The target was a nucleotidyltransferase domain from Coriobacteriia, and the starting binder was a 124-residue nanobody.

Target sequence: MNHLRLIDILDSNLELFSQFDHVYLFGSALSASGLSAGSDIDLLLLYSKYSDQLVSGCEQISQKLGNETGRVVDLTVLGIDEERHVGFLDRISPHYRKIK

Starting design: QVKLEESGGGSVQTGGSLRLTCAASGRVSSSYAMGWFRQAPGKEREFVSGIYSPDIPPGYADSVKGRFTISRDNAKNTVDLQMNSLKPEDTAIYYCAASRFKMKPFYPSTAQYWGQGTQVTVSS

Predicted complex (target, then binder):
């Protein structure tokens, strides 16, 4: 699957991310060769305020996108303050794309 | 079906050390978050330590930072908690937990799988 097709799928499913403030695609999906067979889809989900609804949101994202792509969806979920402390986006820069 | 089994609990004097091991069976992958929680008598279960992906530093409760170290062996499908400089306040039942999502902080409600717990007792 090339990354343009994956971006179209993500953009067509933005409602899945309604409980998250920011969503980023990263990892091998953004490589020049695109997703190889068996590669996971890596998403970073940022939230401002924790609630148990975030867990059910992750389940829905994983299930829906897994069904549409035929791939495991690997979710990394950080509070905005935790991401700032860890520097996750800085560490993977520039190899990410903001989806939301 | 994921099953988690803790071992390594026991009794030790203040200042001593213990190493807990959580053995996972079933379909636990390296993409799962794994961690330790503890519950003292009359208290709620609290986070102790979590381990995620290489890109995310392990998490520690403030009360254990510098004393406890979490580590993961994907080949053995185990997560260890090295507990040094133990204090009476560390006395609790320690539970292993796993989540299909690498969510940090690791809240009890995000865990889909729990072990049965292992008792740690630290005497003065």
């Amino acid at each position: 699957m090339n990354h343009l097709r994956l971006i179209d799928i993500l953009d067509s499913n933005l409602e899945l991310f309604s409980q998250f403030d920011h969503v980023y695609l990263f990892g091998s999906a953004l490589s020049a060769s695109g997703l190889s067979a068996g590669s996971d889809i890596d998403l970073l989900l940022l939230y401002s305020k924790y609630s148990d609804q975030l867990v059910s949101g992750c389940e829905q994202i994983s299930q829906k996108l897994g069904n549409e792509t035929g791939r495991v969806v690997d979710l990394t979920v950080l509070g905005i303050d935790e991401e700032r402390h860890v520097g996750f986006l800085d560490r993977i820069s520039p190899h990410y794309r903001k989806i939301k | 079906q994921v099953k988690l089994e803790e071992s390594g609990g026991g009794s030790v004097q203040t200042g001593g050390s213990l190493r807990l091991t959580c053995a996972a069976s079933g379909r636990v992958s390296s993409s799962y978050a794994m961690g330790w929680f503890r519950q003292a008598p009359g208290k709620e279960r609290e986070f102790v330590s979590g381990i995620y992906s290489p890109d995310i530093p392990p998490g520690y409760a403030d009360s254990v930072k510098g004393r406890f170290t979490i580590s993961r062996d994907n080949a053995k499908n185990t997560v260890d908690l090295q507990m040094n400089s133990l204090k009476p306040e560390d006395t609790a039942i320690y539970y292993c937990a796993a989540s299909r999502f690498k969510m940090k902080p690791f809240y009890p409600s995000t865990a889909q799988y729990w072990g049965q717990g292992t008792q740690v007792t630290v005497s003065s």

All structures and outcomes here came from computation, not from measurement. Residues are numbered sequentially along each chain, not by an antibody scheme.

The nanobody's CDR3 lay along a target strand, with K102 and K104 hydrogen-bonded backbone to backbone with target L75 and V77. Binder R100, K102 and K104 formed salt bridges with target E59, D74 and E82, respectively. Binder F101 sat between the strand and a helix, while M103, Y107, S109 and T110 covered the area around target Y50 and V55. In CDR2, D55, I56 and P57 met the target helix bearing V86 and F88.

## Step 1: S31D/D55R/R100S/F101Y

In the starting design, the first reference, binder S31 grazed target D74, and D55 contacted target F88 and R91. Binder R100 paired with target E59, and F101 rested on target C58, E59 and L75. The variant was predicted to perform worse than the reference.

Binder D31 sat near the target's acidic D40 and D74, and neither S100 nor Y101 engaged target E59. Charge repulsion and the lost salt bridge probably both contributed.

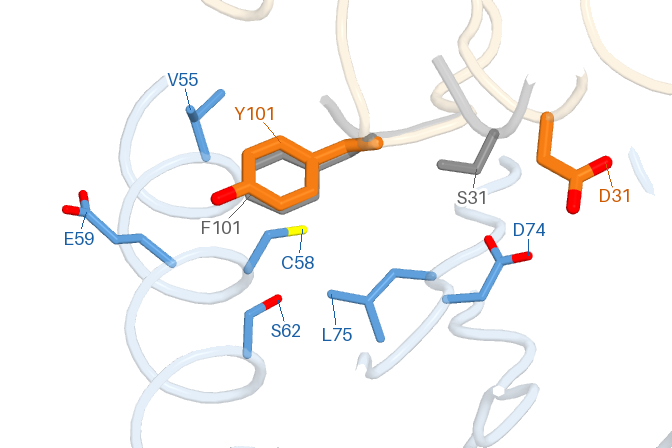
F101Y and S31D near target C58, E59, D74 and L75, with old side chains gray, new ones orange and target residues blue. Throughout, dashed lines are the polar contacts of just the one model drawn; the discussion ignores those that don't recur across predictions.

## Step 2: Y107G/S109G

Binder Y107 lay against target Y50, and S109 hydrogen-bonded to target Y50 and D52. Modelled binding strength for the variant was lower than for the reference.

The glycines gave up those contacts, and binder M103 and K104 gained others, apparently too little to compensate. Glycine may also have loosened the loop.

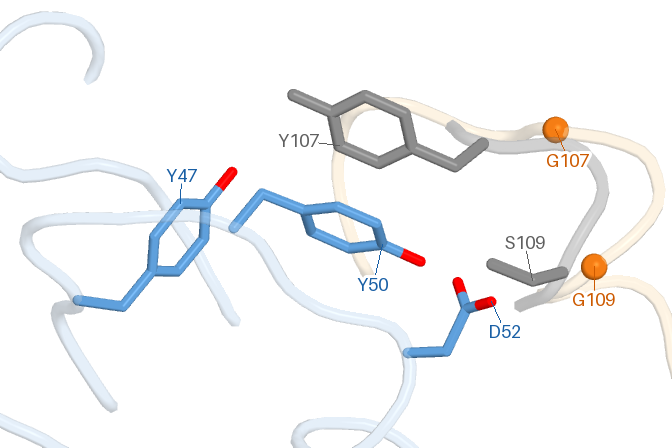
Y107G and S109G with target Y47, Y50 and D52.

## Step 3: F101W/K104E

Binder F101 touched target C58, E59 and L75, while K104 paired with target E82. This variant was predicted to bind far more loosely.

Binder W101 reached target S62 but left L75, and E104 placed a negative charge beside target E82. Turning attraction into repulsion was a likely cost, though the larger ring could share the blame.

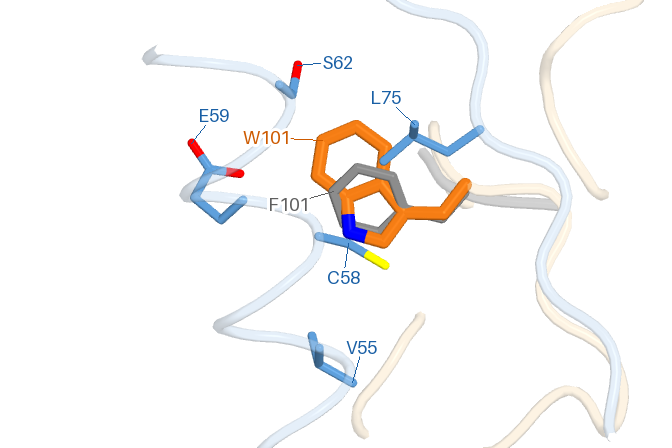
F101W among target C58, E59, S62 and L75.

## Step 4: P57D/K102H/Y107D/S109Y

Binder P57 touched target V86, K102 held target D74 and the strand, and Y107 and S109 met target Y50. Relative to the reference, computed affinity was greatly lowered.

The variant could not be placed reliably on the target, so contacts could not explain the loss.

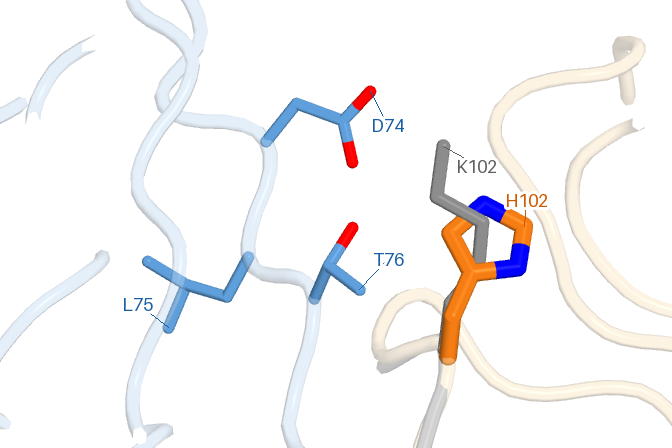
K102H with target D74, L75 and T76.

## Step 5: I56L/K104Y

Binder I56 leaned on target F88, and K104 bonded to target V77 and E82. The mutations kept predicted affinity at about baseline, and the reference stayed.

Binder Y104 kept the backbone bond and lay against target L78, E82 and V86, while L56 also reached target L78. Added packing may have offset the loss of the salt bridge and of binder D55's bond to target R91.

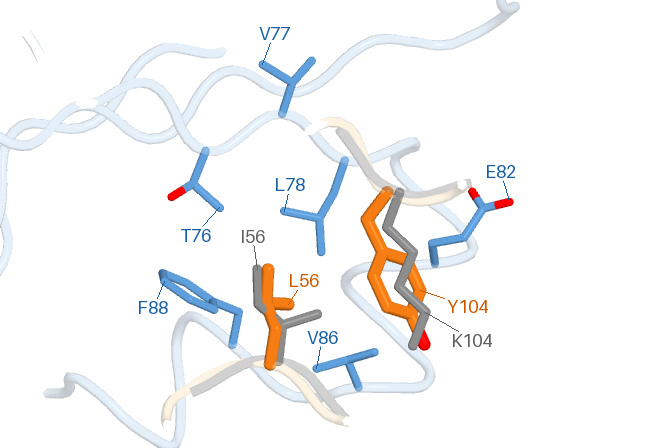
I56L and K104Y near target L78, E82, V86 and F88.

## Step 6: D55S/S109F

Binder D55 contacted target F88 and R91, and S109 bonded to target Y50 and D52. The reference was predicted to remain the better binder.

Binder S55 preserved both contacts, whereas F109 traded its hydrogen bonds for packing against target V55. That made S109F the likelier cause.

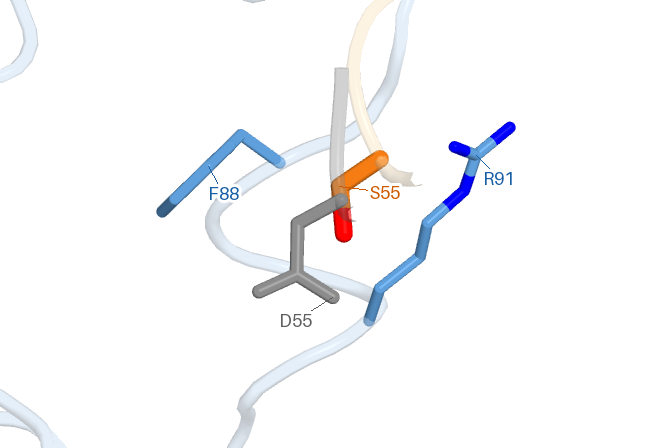
D55S beside target F88 and R91.

## Step 7: F101H/M103K

Binder F101 nestled against target C58, E59 and L75, and M103 against target Y50 and V77. In the prediction, the variant performed far worse than the reference.

No dependable binding geometry emerged. Putting polar side chains on a largely hydrophobic patch was a plausible but unconfirmed cause.

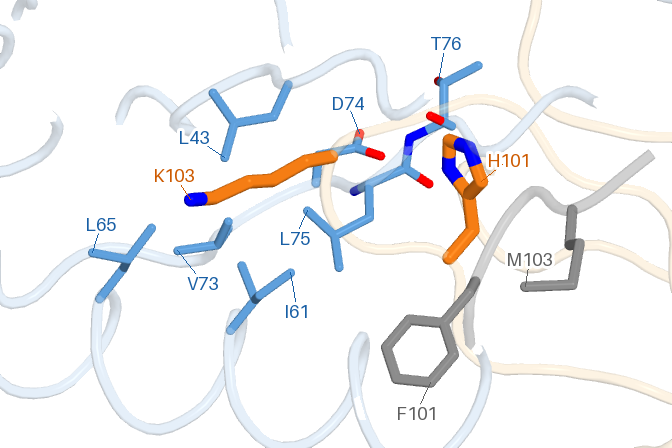
F101H and M103K, laid onto the earlier design's pose, with target V73, D74, L75 and T76.

## Step 8: D55W/R100H/K102H/Y107F

Binder R100 and K102 paired with target E59 and D74, while D55 and Y107 touched target F88 and Y50. Computed binding strength was much lower than for the reference.

Binder W55 and F107 kept their packing partners, and H102 kept the strand pairing. Both salt bridges vanished, however, which probably accounted for much of the drop.

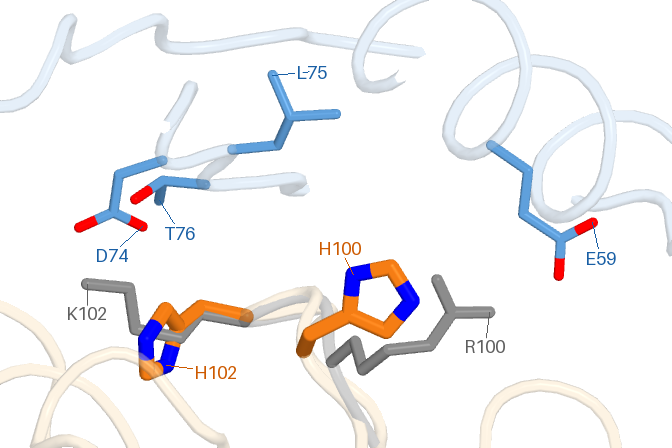
R100H and K102H with target E59, D74, L75 and T76.

## Step 9: S31E/F101L/S109A/Q112R

Binder S31 and Q112 brushed target D74 and E59, F101 met target C58, E59 and L75, and S109 bonded to target Y50 and D52. The variant was expected to bind far more loosely.

The nanobody shifted on the target. Its L101 exchanged target E59 for V77, and A109 made no hydrogen bonds, but no single mutation could be blamed.

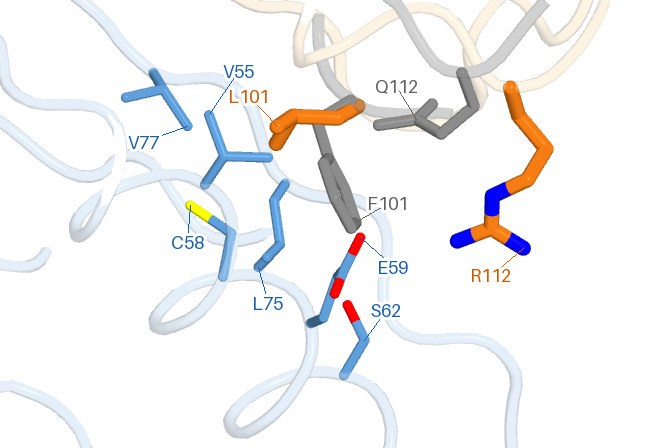
F101L and Q112R near target C58, E59, L75 and V77.

## Step 10: F101W/K104I/Y107G/S109G

Binder F101 lay by target C58 and L75, K104 paired with target E82, and Y107 and S109 engaged target Y50. Relative to the reference, predicted affinity was sharply lowered.

The modelled complex was too uncertain to interpret. F101W and the glycine pair had each already appeared in variants that fared poorly.

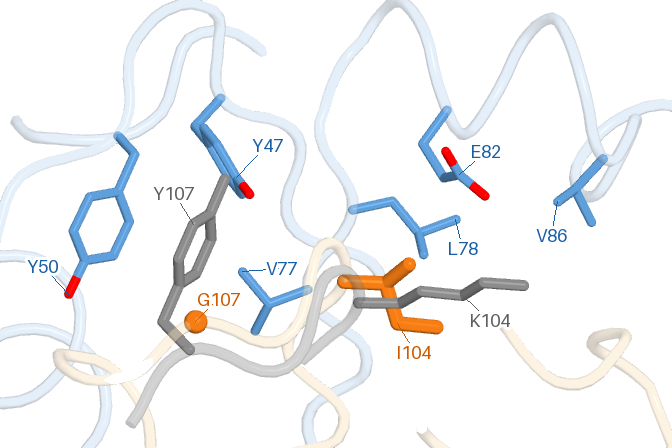
K104I and Y107G with target Y50, V77, L78 and E82.

## Step 11: K102N/Y107R

Binder K102 formed a salt bridge with target D74, and Y107 rested on target Y50. The mutations raised predicted affinity, and this variant became the reference.

Binder N102 lost the salt bridge but kept the strand pairing and hydrogen-bonded to target T76, while R107 still lay on target Y50. Binder I56, M103 and K104 gained contacts with target L78, V55 and Y47, respectively, though M103 left target Y50. Either mutation could have driven the gain.

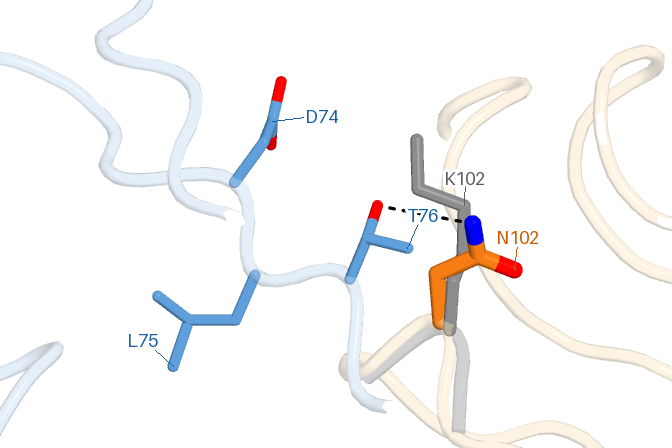
K102N beside target D74, L75 and T76.

## Step 12: I56V/P57A

Binder I56 touched target L78 and F88, and P57 sat on target V86. The new reference was computed to be the better binder.

Binder V56 kept both partners, but A57 only skimmed target E82 and V86. Losing proline's packing, and perhaps its rigidity, was the likelier cost.

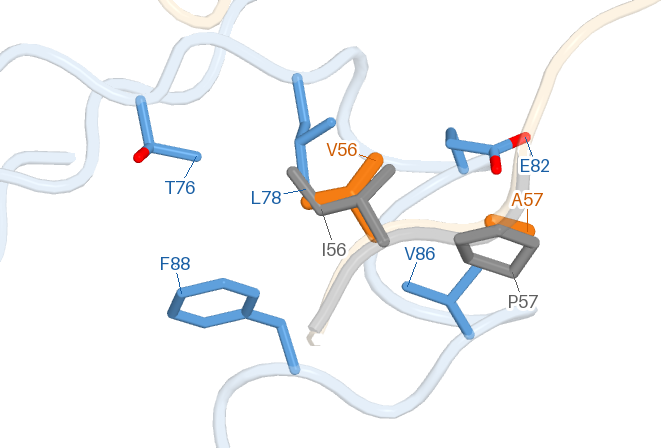
I56V and P57A near target L78, E82, V86 and F88.

## Step 13: S31G/M103F/R107T/Q112K

In the reference, binder S31 hydrogen-bonded to target D74, M103 touched target V55 and V77, R107 met target Y50, and Q112 grazed target E59. The variant was predicted to perform far worse.

Binder G31 lost the hydrogen bond, and T107 and K112 had no stable partner. Binder F103 added target Y50, but P105 lost it. The bulky ring may have disturbed the loop, although its effect was not isolated.

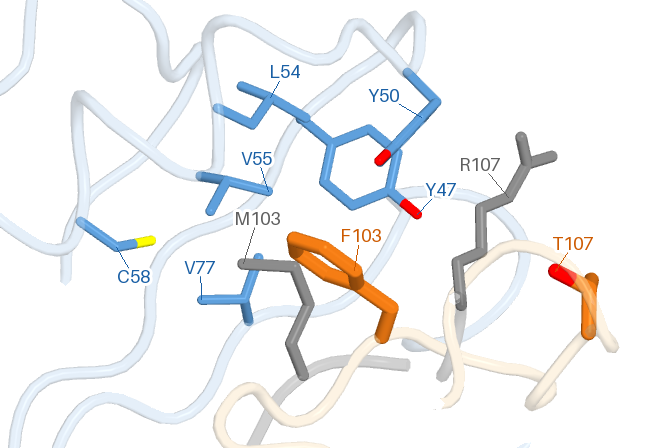
M103F and R107T among target Y50, V55 and V77.

## Step 14: D55K/N102K

Binder D55 contacted target F88 and R91, and N102 bonded to target T76 and the strand backbone. Modelled binding strength was higher than for the reference, and both mutations were carried forward.

Binder K55 kept its contacts and extended to target I92, while the restored K102 regained its salt bridge with target D74. Either could have helped. The reversion also hinted that Y107R had been the useful part of step 11.

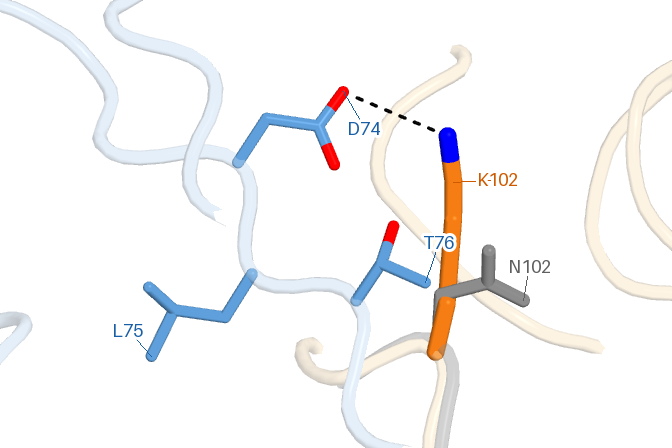
N102K with target D74, L75 and T76.

## Step 15: K55R/I56V/M103I/T110S

Binder K55 contacted target F88, R91 and I92, and I56 touched target F88. Binder M103 lay on target L54, V55 and V77, and T110 brushed target Y50 and V55. The variant was predicted to bind more tightly and became the reference.

Binder I103 fitted against target V55, C58 and V77, V56 added target L78, and F101 reached target S62. Binder R55 kept its packing without the bond to target R91, and S110 stayed peripheral. A better hydrophobic fit was a plausible reason, with credit belonging to the set.

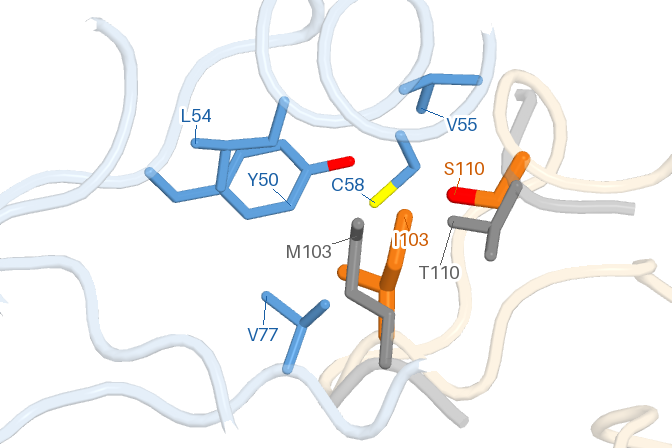
M103I and T110S near target Y50, V55, C58 and V77.

## Step 16: S31Y/V56S

Binder S31 rested against target D74, and V56 against target L78 and F88. Relative to the reference, computed affinity was greatly lowered.

Neither new residue held a contact, and binder R55 and P57 lost their packing too. CDR2 appeared to let go, perhaps because serine could not replace a hydrophobic anchor, though the large Y31 may have contributed.

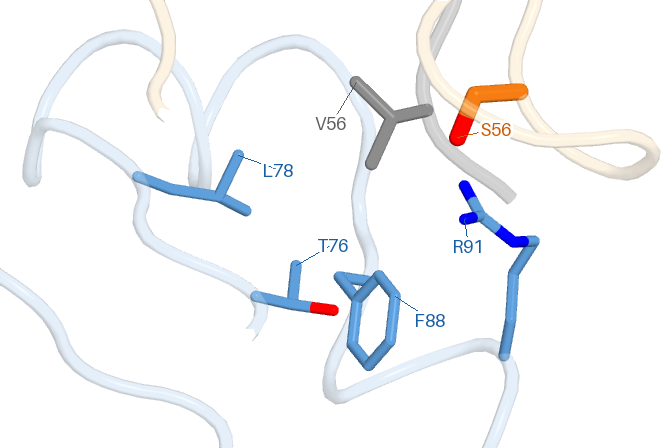
V56S with target T76, L78, F88 and R91.

## The final design

The best design came from step 15 and differed from the start by D55R/I56V/M103I/Y107R/T110S. It was predicted to bind far better than the starting design, with a confidently modelled interface.

Final sequence: QVKLEESGGGSVQTGGSLRLTCAASGRVSSSYAMGWFRQAPGKEREFVSGIYSPRVPPGYADSVKGRFTISRDNAKNTVDLQMNSLKPEDTAIYYCAASRFKIKPFRPSSAQYWGQGTQVTVSS

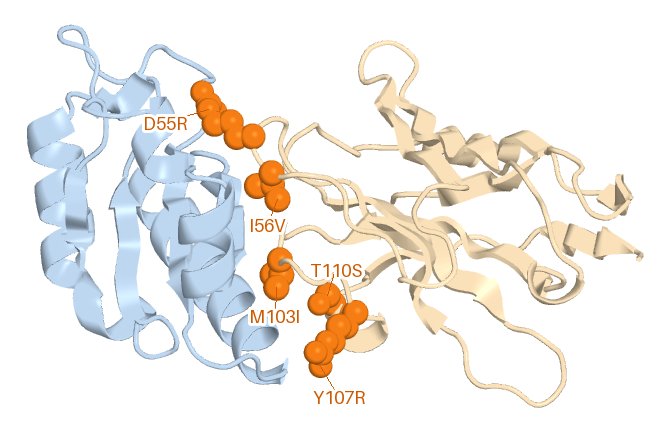
The final complex, with the target pale blue, the binder pale orange and side chains that differ from the start as orange spheres.

## What the target wants

The predictions favored a CDR3 that paired its backbone with target L75 and V77 and offered R100, K102 and K104 to target E59, D74 and E82. Individual salt bridges seemed replaceable, since binder N102 and Y104 were each tolerated in a variant where they made other contacts.

The favored hydrophobic core was binder F101 with isoleucine or methionine at 103. Beside it, the better designs had a long side chain such as arginine at 107 against target Y50, and kept S109, which bonded to target D52. In CDR2, they had lysine or arginine at 55, an aliphatic residue at 56 and proline at 57, together covering target L78, V86, F88 and I92.

The predictions disfavored variants that put acids near target D74 or E82, placed polar residues at binder 56 or 103, shortened 107 substantially, or replaced P57, R100, F101 or S109. Every step combined mutations, so these single-position preferences remain inferences.